The target was a phytocyanin domain-containing protein from Pteridaceae.

Target sequence: MEGGLPFLVLLLNLYVGLSAASTFKVGGDAGWALNVDMQAWADSQRFYPGDVLEFDYNKEAHDVVEVTEEGFERCTAEDAIATFRSGADRIALQTESTRYFICSVPGHCPAGMKVRIQTV

Starting nanobody, numbered sequentially along the chain: DVQLVESGGGLVQPGGSLRLSCAASGRTLSDYATGWFRQAPGKEREFVVAITNKGITVDAVSLEGRFTISRDNAKNTVYLQINSLRPEDTAVYYCASDGDNDSGYYSEDDDYDYWGQGTLVTVSS

Folding the sequences together gives this model.
């Protein structure tokens, strides 16, 4: 078999998938901010139990609120599960789950400052 | 009356580990958030780690994952496991409990109404 891109990509993904637990900066280099496609960032990788999310942001401008699926879809923190605003939060992905995070500052979640994290 | 009592502090060598306990009376800790804070001499009190009533944990990025919180509901006790101890970890460690199970921020010390007296951890240099 020639070393084509699909085979190489599969081997790299398998190798990474067997690695130790990882820490992910939400939003990549831009961090937790406006004008970042958060869901594209999240969907470009896989999350496993033991992995850690780091939210890095200006605490004067943003927060991090874990919400239900409904809170995520409606951009409301009325039923917030957990609320953080240190500017540098580490949140452990302890089990297989789907978790949802928004910024509760008015206008930010509707503008795309939200993310769904699926841990497999 | 809500009372929190920390224990387990002491003198340890760099690279060592230590487990602190926070035993509560007057409330059931699993109904509230519980946080650990620390204060080194001459410095402001700083957030270390918290566990929510739902078991969600958050810790400070600057501590590099060396601090782990856990809760034993049967004993109404919260623990702080400190690994890879460094001289800069020398501080009085405080346990704190959320006042009303409200939507405050867990990293903010003014969102906690009940505090223990602290336990001293000294890491030799």
């Amino acid at each position: 078999m020639e070393g084509g891109l699909p085979f190489l990509v599969l081997l790299l993904n398998l190798y990474v998938g067997l690695s130790a637990a990882s820490t992910f900066k939400v939003g990549g280099d831009a961090g937790w901010a406006l004008n970042v496609d958060m869901q594209a960032w999240a969907d470009s990788q896989r999350f496993y139990p033991g992995d850690v999310l780091e939210f890095d942001y200006n605490k004067e401008a943003h927060d991090v609120v874990e919400v239900t699926e409904e809170g995520f879809e409606r951009c409301t923190a009325e039923d917030a599960i957990a609320t953080f605003r240190s500017g540098a939060d580490r949140i452990a992905l302890q089990t297989e789950s789907t978790r949802y995070f928004i910024c509760s500052v008015p206008g930010h979640c509707p503008a795309g400052m939200k993310v769904r994290i699926q841990t497999v | 009356d809500v009372q929190l009592v920390e224990s387990g502090g002491g003198l340890v060598q760099p690279g060592g580990s230590l487990r602190l306990s926070c035993a509560a009376s007057g409330r059931t800790l699993s109904d509230y958030a519980t946080g650990w804070f620390r204060q080194a001499p001459g410095k402001e009190r700083e957030f270390v780690v918290a566990i929510t009533n739902k078991g969600i944990t958050v810790d400070a990025v600057s501590l590099e994952g060396r601090f782990t919180i856990s809760r034993d509901n049967a004993k109404n006790t919260v623990y702080l496991q400190i690994n890879s101890l460094r001289p800069e970890d020398t501080a009085v460690y405080y346990c704190a409990s959320d006042g009303d199970n409200d939507s405050g921020y867990y990293s903010e010390d003014d969102d906690y109404d009940y505090w223990g007296q602290g336990t001293l951890v000294t890491v030799s240099s």

All structures and effects on binding described here were computed, and none was measured at the bench.

The first variant, with isoleucine in place of Tyr105 in the binder's CDR3, ranked worse than the starting design. The tyrosine had hydrogen-bonded to target Asp63 and rested against Asp63, Thr83, Phe84 and Arg85. Isoleucine has neither a hydroxyl nor a broad ring, which may explain why no reliable binding mode emerged.

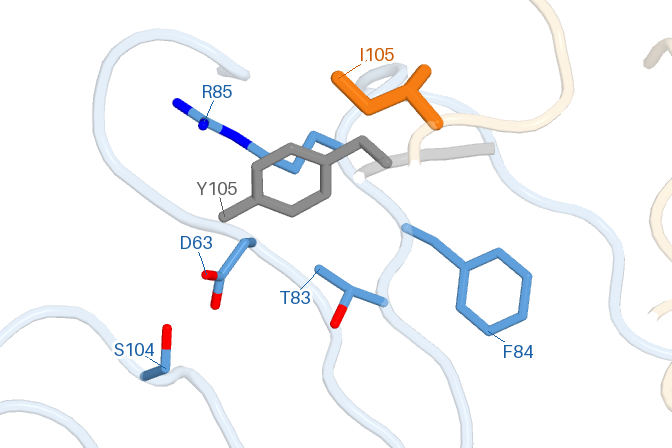
Isoleucine in place of Tyr105 near target Asp63, Thr83, Phe84 and Arg85, with the old side chain gray, the new one orange and target residues blue. Here and below, any dashes link polar atoms that lie close in one sampled model; the description keeps to bonds found in a majority of the models.

Arginine in place of Tyr106 in CDR3 was predicted to be harmful. The tyrosine had lain against target Ala82 and Phe84, making a backbone-to-backbone hydrogen bond with Thr83. The variant could not be placed with confidence, and a flexible, charged side chain probably suited this nonpolar patch poorly.

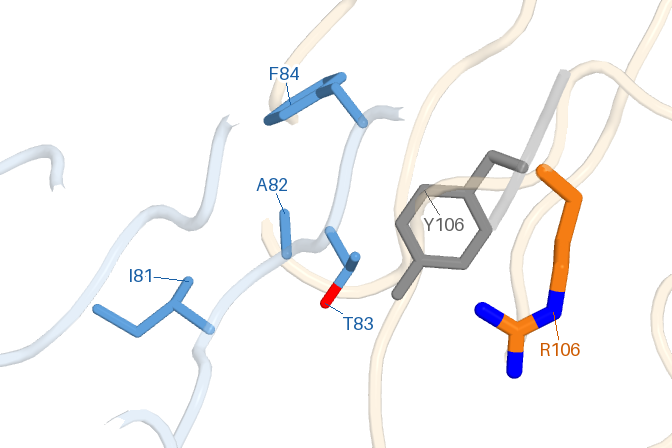
Arginine in place of Tyr106, beside target Ala82, Thr83 and Phe84.

A CDR3 variant with threonine in place of Ser103 and tyrosine in place of Ser107 underperformed in silico. Ser103 had made no consistent contact, while Ser107 had touched target Ser86. A large ring may not have fitted there, but the new pose was uncertain and neither replacement was tested alone.

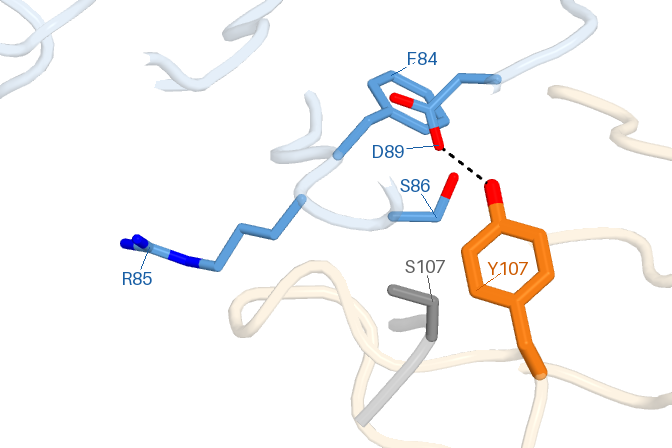
Tyrosine in place of Ser107, with target Phe84, Arg85 and Ser86.

With isoleucine in place of Val58 in CDR2, the nanobody was predicted to bind more weakly. Valine had nestled against target Phe84 and Asp89. One added methylene group left the complex poorly defined, suggesting that the site had little spare room.

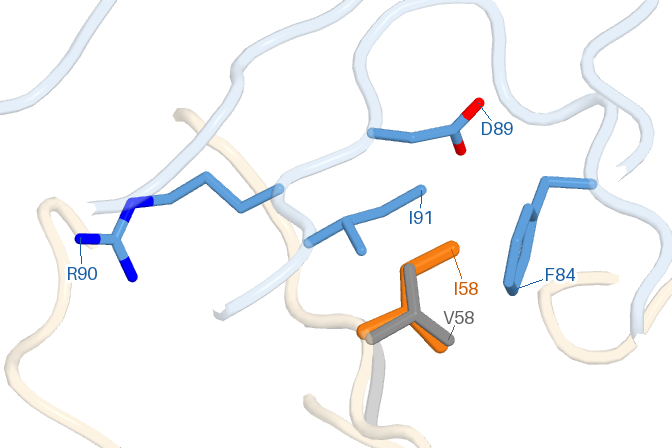
Isoleucine in place of Val58, near target Phe84 and Asp89.

Glycine in place of Asp59 in CDR2 ranked worse. The aspartate had held target Arg90 through a salt bridge, close packing and a hydrogen bond between backbones. Glycine removes the charge and loosens the chain, and either change could account for the lack of a dependable pose.

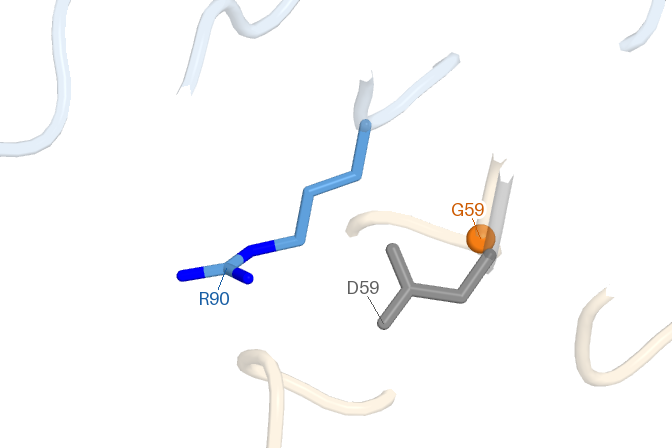
Glycine in place of Asp59, next to target Arg90.

Leucine in place of Ile56 in CDR2 underperformed in silico. Isoleucine had only grazed target Glu66, Ile81, Ala82, Phe84 and Arg99. These light contacts did not explain why its isomer left the binder without a clear placement.

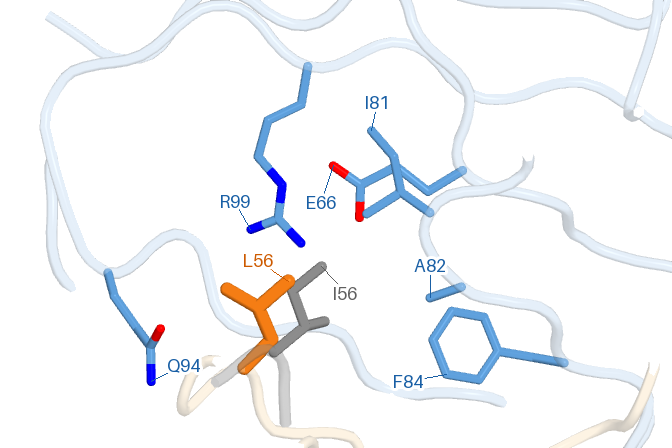
Leucine in place of Ile56, among target Glu66, Ile81, Ala82, Phe84 and Arg99.

Phenylalanine in place of Thr57 in CDR2 was predicted to be harmful. Threonine had sat just within reach of target Arg90, Ile91, Ala92 and Gln94. The variant gave no trustworthy complex, possibly because a bulky nonpolar group was a poor match for this partly polar spot.

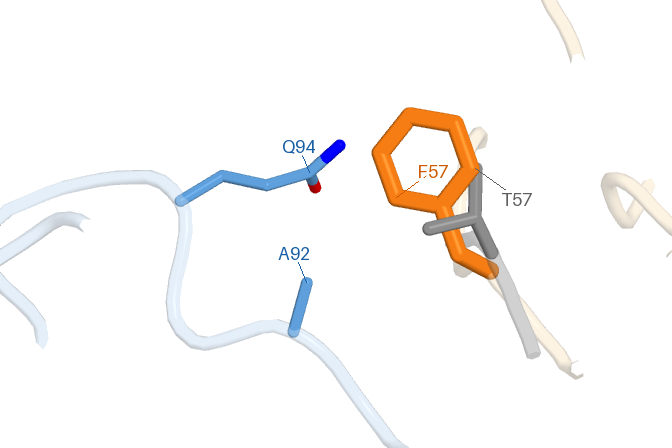
Phenylalanine in place of Thr57, overlaid on the earlier design's pose near target Ala92 and Gln94.

Glutamate in place of Thr52, together with valine in place of Ile56, ranked worse. Both original CDR2 residues had brushed the target only lightly, Thr52 at target Ala82. With the new arrangement uncertain, the contacts did not show which replacement was responsible.

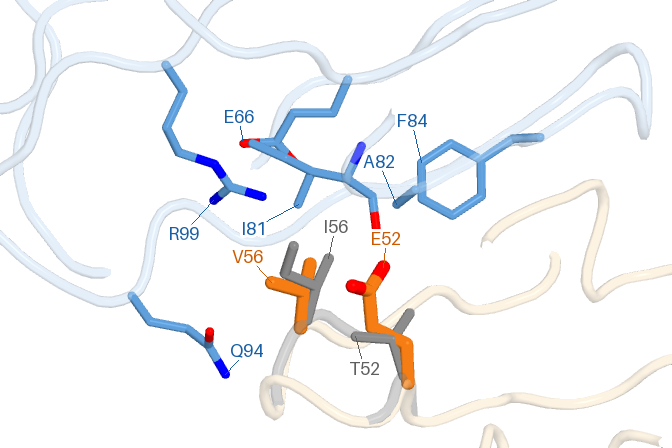
Glutamate in place of Thr52 and valine in place of Ile56, superimposed on the earlier design's pose by target Ile81, Ala82 and Phe84.

Weaker binding was predicted for glutamate in place of Asp59. The negative charge remained, yet the pairing with target Arg90 was no longer modelled reliably. Taken with the glycine result, this suggested that the site depended on aspartate's particular reach, and that charge alone was insufficient.

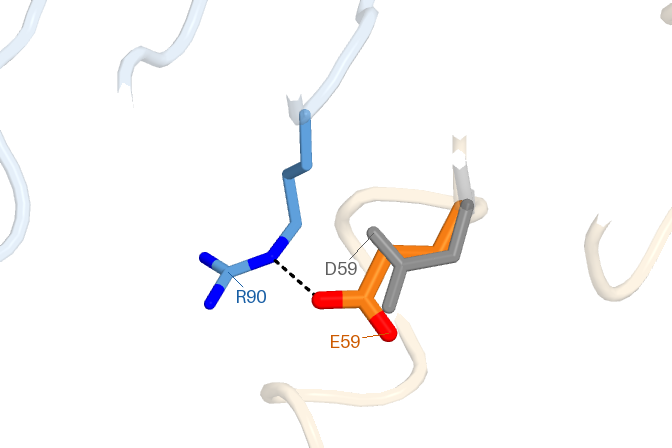
Glutamate in place of Asp59, shown with target Arg90.

A variant combining glutamate in place of Asp59 with histidine in place of Tyr106 underperformed in silico. It altered the residues facing target Arg90 and the Ala82 and Phe84 patch, and had no settled pose. Since the glutamate had been unfavorable alone, histidine's own effect remained unknown.

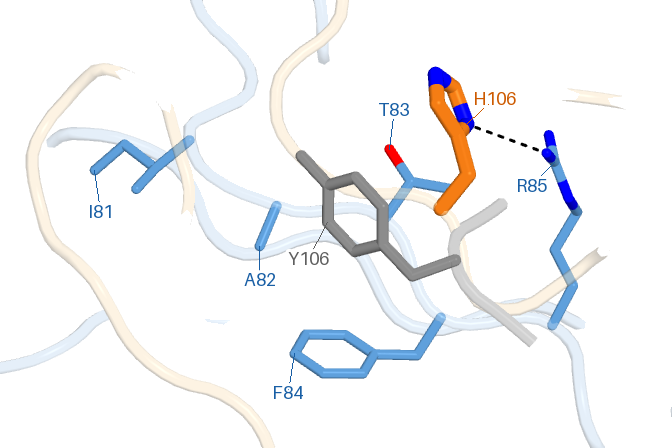
Histidine in place of Tyr106, near target Ala82, Thr83 and Phe84.

Threonine in place of Ser107 ranked far better than the starting design and became the current lead. Serine had simply touched target Ser86. Threonine kept that contact, reached Phe84 and hydrogen-bonded to the target backbone at Arg85 and Ser86. Its extra methyl group plausibly added packing while holding the hydroxyl in a useful orientation.

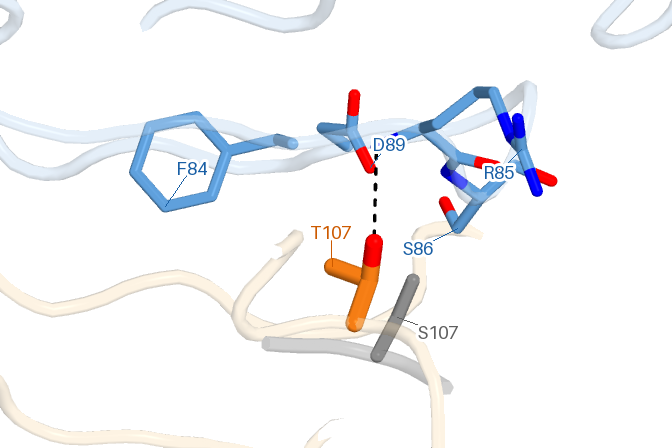
Threonine in place of Ser107, beside target Phe84, Arg85 and Ser86.

Added to the current lead, leucine in place of Thr57 was predicted to be very harmful. The threonine's faint contacts with target Arg90, Ile91, Ala92 and Gln94 hardly accounted for the loss of a credible pose. As with phenylalanine, a larger nonpolar residue may have crowded the site or changed the shape of CDR2.

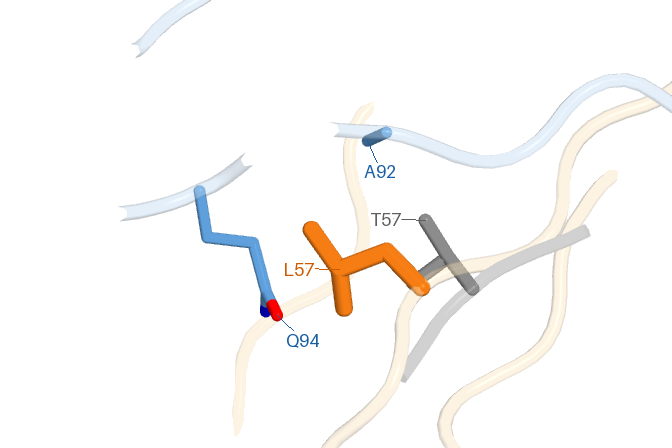
Leucine in place of Thr57, with target Ala92 and Gln94.

Asparagine in place of Thr52, paired with leucine in place of Thr57, ranked far worse than the current lead. Both threonines had made only marginal contact, and the variant's position on the target was unresolved. The leucine had caused a large drop by itself, so this result said little about the asparagine.

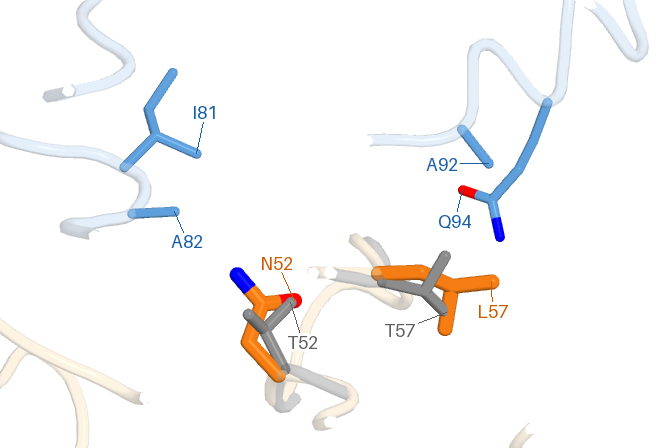
Asparagine in place of Thr52 and leucine in place of Thr57, laid over the earlier design's pose with target Ile81, Ala82, Ala92 and Gln94.

With phenylalanine in place of Tyr105 and asparagine in place of Glu108, the nanobody was predicted to bind much more weakly. The first replacement removed the hydroxyl available to target Asp63, and the second removed the charge that formed salt bridges with target Lys59 and Arg85 in the current lead. Either loss could explain the absence of a convincing complex.

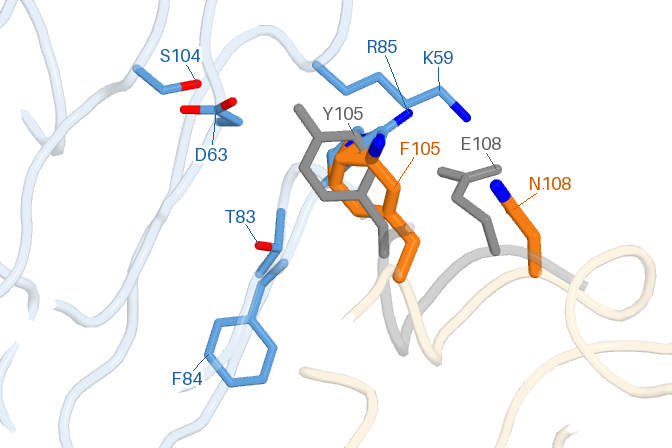
Phenylalanine in place of Tyr105 and asparagine in place of Glu108, near target Lys59, Asp63 and Arg85.

A CDR3 variant with phenylalanine in place of Ser103 and glutamate in place of Asp109 outperformed the current lead in silico, and both replacements were kept. Neither original residue had engaged the target consistently. The new ring lay against target Thr83, while Glu109 had no lasting contact, and a hydrogen bond from the backbone of binder Gly55 to target Gln94 disappeared. The ring was the likelier source of the gain, although no variant isolated it.

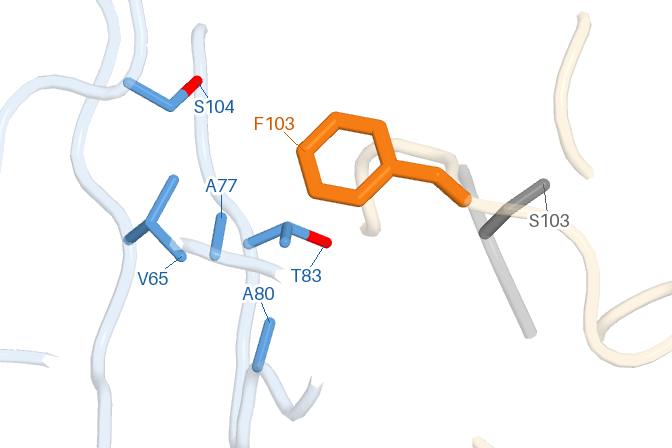
Phenylalanine in place of Ser103, among target Val65, Ala77, Ala80 and Thr83.

On its own, asparagine in place of Thr52 was predicted to be helpful and joined the current lead. Where threonine had merely skimmed target Ala82, asparagine hydrogen-bonded to the backbone of Ile81, probably because its amide reached farther. Binder Lys54 and Ile56 also settled against target Ile81. Its earlier pairing with Leu57 may have concealed this benefit.

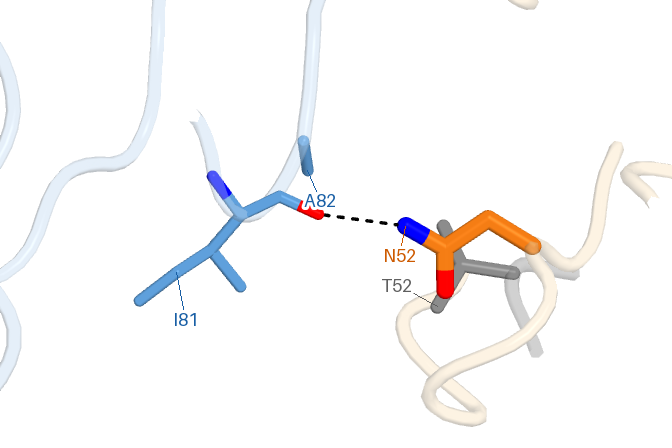
Asparagine in place of Thr52, next to target Ile81 and Ala82.

Valine in place of Thr107, combined with aspartate in place of Glu108, greatly underperformed in silico. Valine resembles threonine in shape but cannot make its side-chain hydrogen bonds to the target backbone at Arg85 and Ser86. Aspartate may have been too short to bridge target Lys59 and Arg85. The pose was unreliable, and the two effects could not be separated.

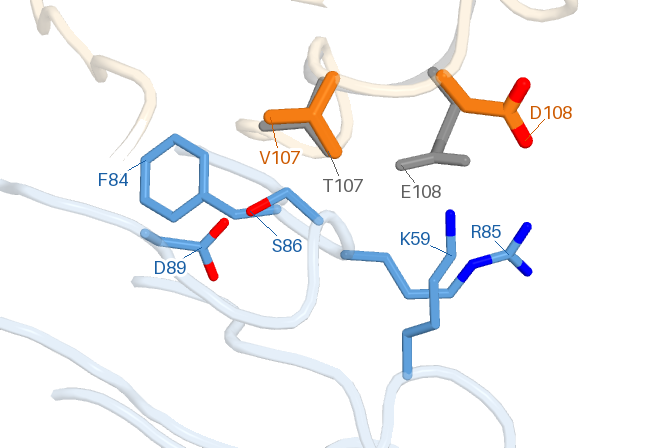
Valine in place of Thr107 and aspartate in place of Glu108, overlaid on the earlier design's pose near target Lys59, Arg85 and Ser86.

Arginine in place of Asn52, with valine in place of Tyr106, ranked far worse than the current lead. This gave up both the amide bonded to target Ile81 and the ring against Ala82 and Phe84, and no clear binding mode remained. Crowding by arginine, reduced packing by valine, or both could have been responsible.

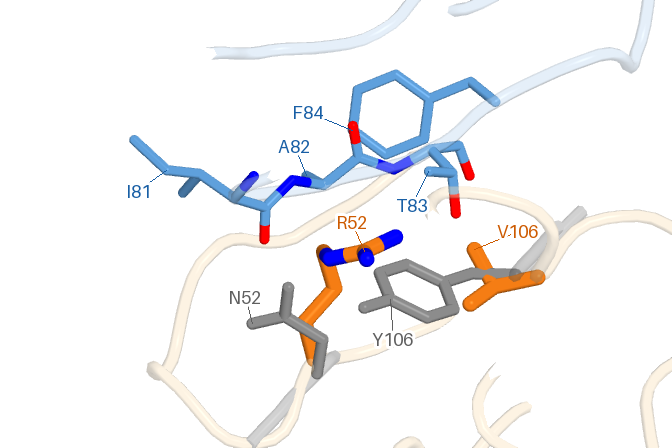
Arginine in place of Asn52 and valine in place of Tyr106, superimposed on the earlier design's pose with target Ile81, Ala82 and Phe84.

The best design overall carried Asn52, Phe103, Thr107 and Glu109. It ranked far better than the starting nanobody, and its interface was predicted with confidence.

Final sequence: DVQLVESGGGLVQPGGSLRLSCAASGRTLSDYATGWFRQAPGKEREFVVAINNKGITVDAVSLEGRFTISRDNAKNTVYLQINSLRPEDTAVYYCASDGDNDFGYYTEEDDYDYWGQGTLVTVSS

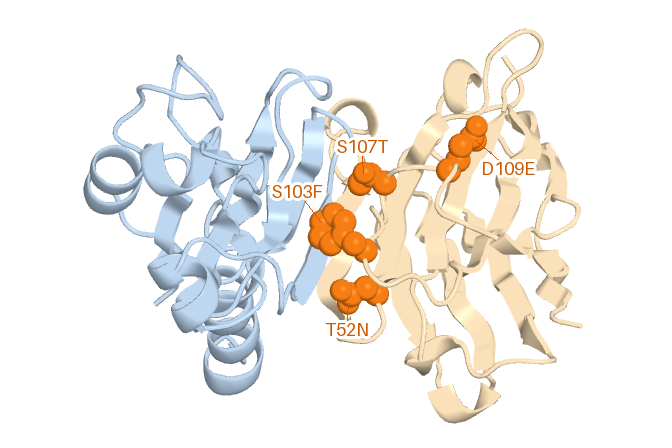
The whole final complex, with the target pale blue, the binder pale orange and side chains that differ from the start as orange spheres.

The predictions favored a binder that followed the target from Ile81 to Arg90, combining hydrogen bonds to its backbone with closely fitted side chains. In CDR3, this meant tyrosine at 105 for target Asp63, tyrosine at 106 over Ala82 and Phe84, and glutamate at 108 for Lys59 and Arg85. A small, branched hydroxyl residue at 107, threonine, gave the clearest gain. An aromatic ring at 103 against target Thr83 probably helped, whereas Glu109 had no evident role.

In CDR2, the predictions preferred an amide at 52 for the backbone of target Ile81, isoleucine at 56, threonine at 57, compact valine at 58 and short, acidic aspartate at 59 for target Arg90. Framework Val61, which was never varied, lay against target Glu54 and Ala88 to Arg90.

The changes to avoid, by the same predictions, were removing the rings at binder positions 105 and 106, adding nonpolar bulk at 57 and dropping the acidic side chain at 59. Even conservative replacements at 56, 58 and 59 ranked worse, suggesting that this surface was sensitive to side-chain length and branching as well as chemical class.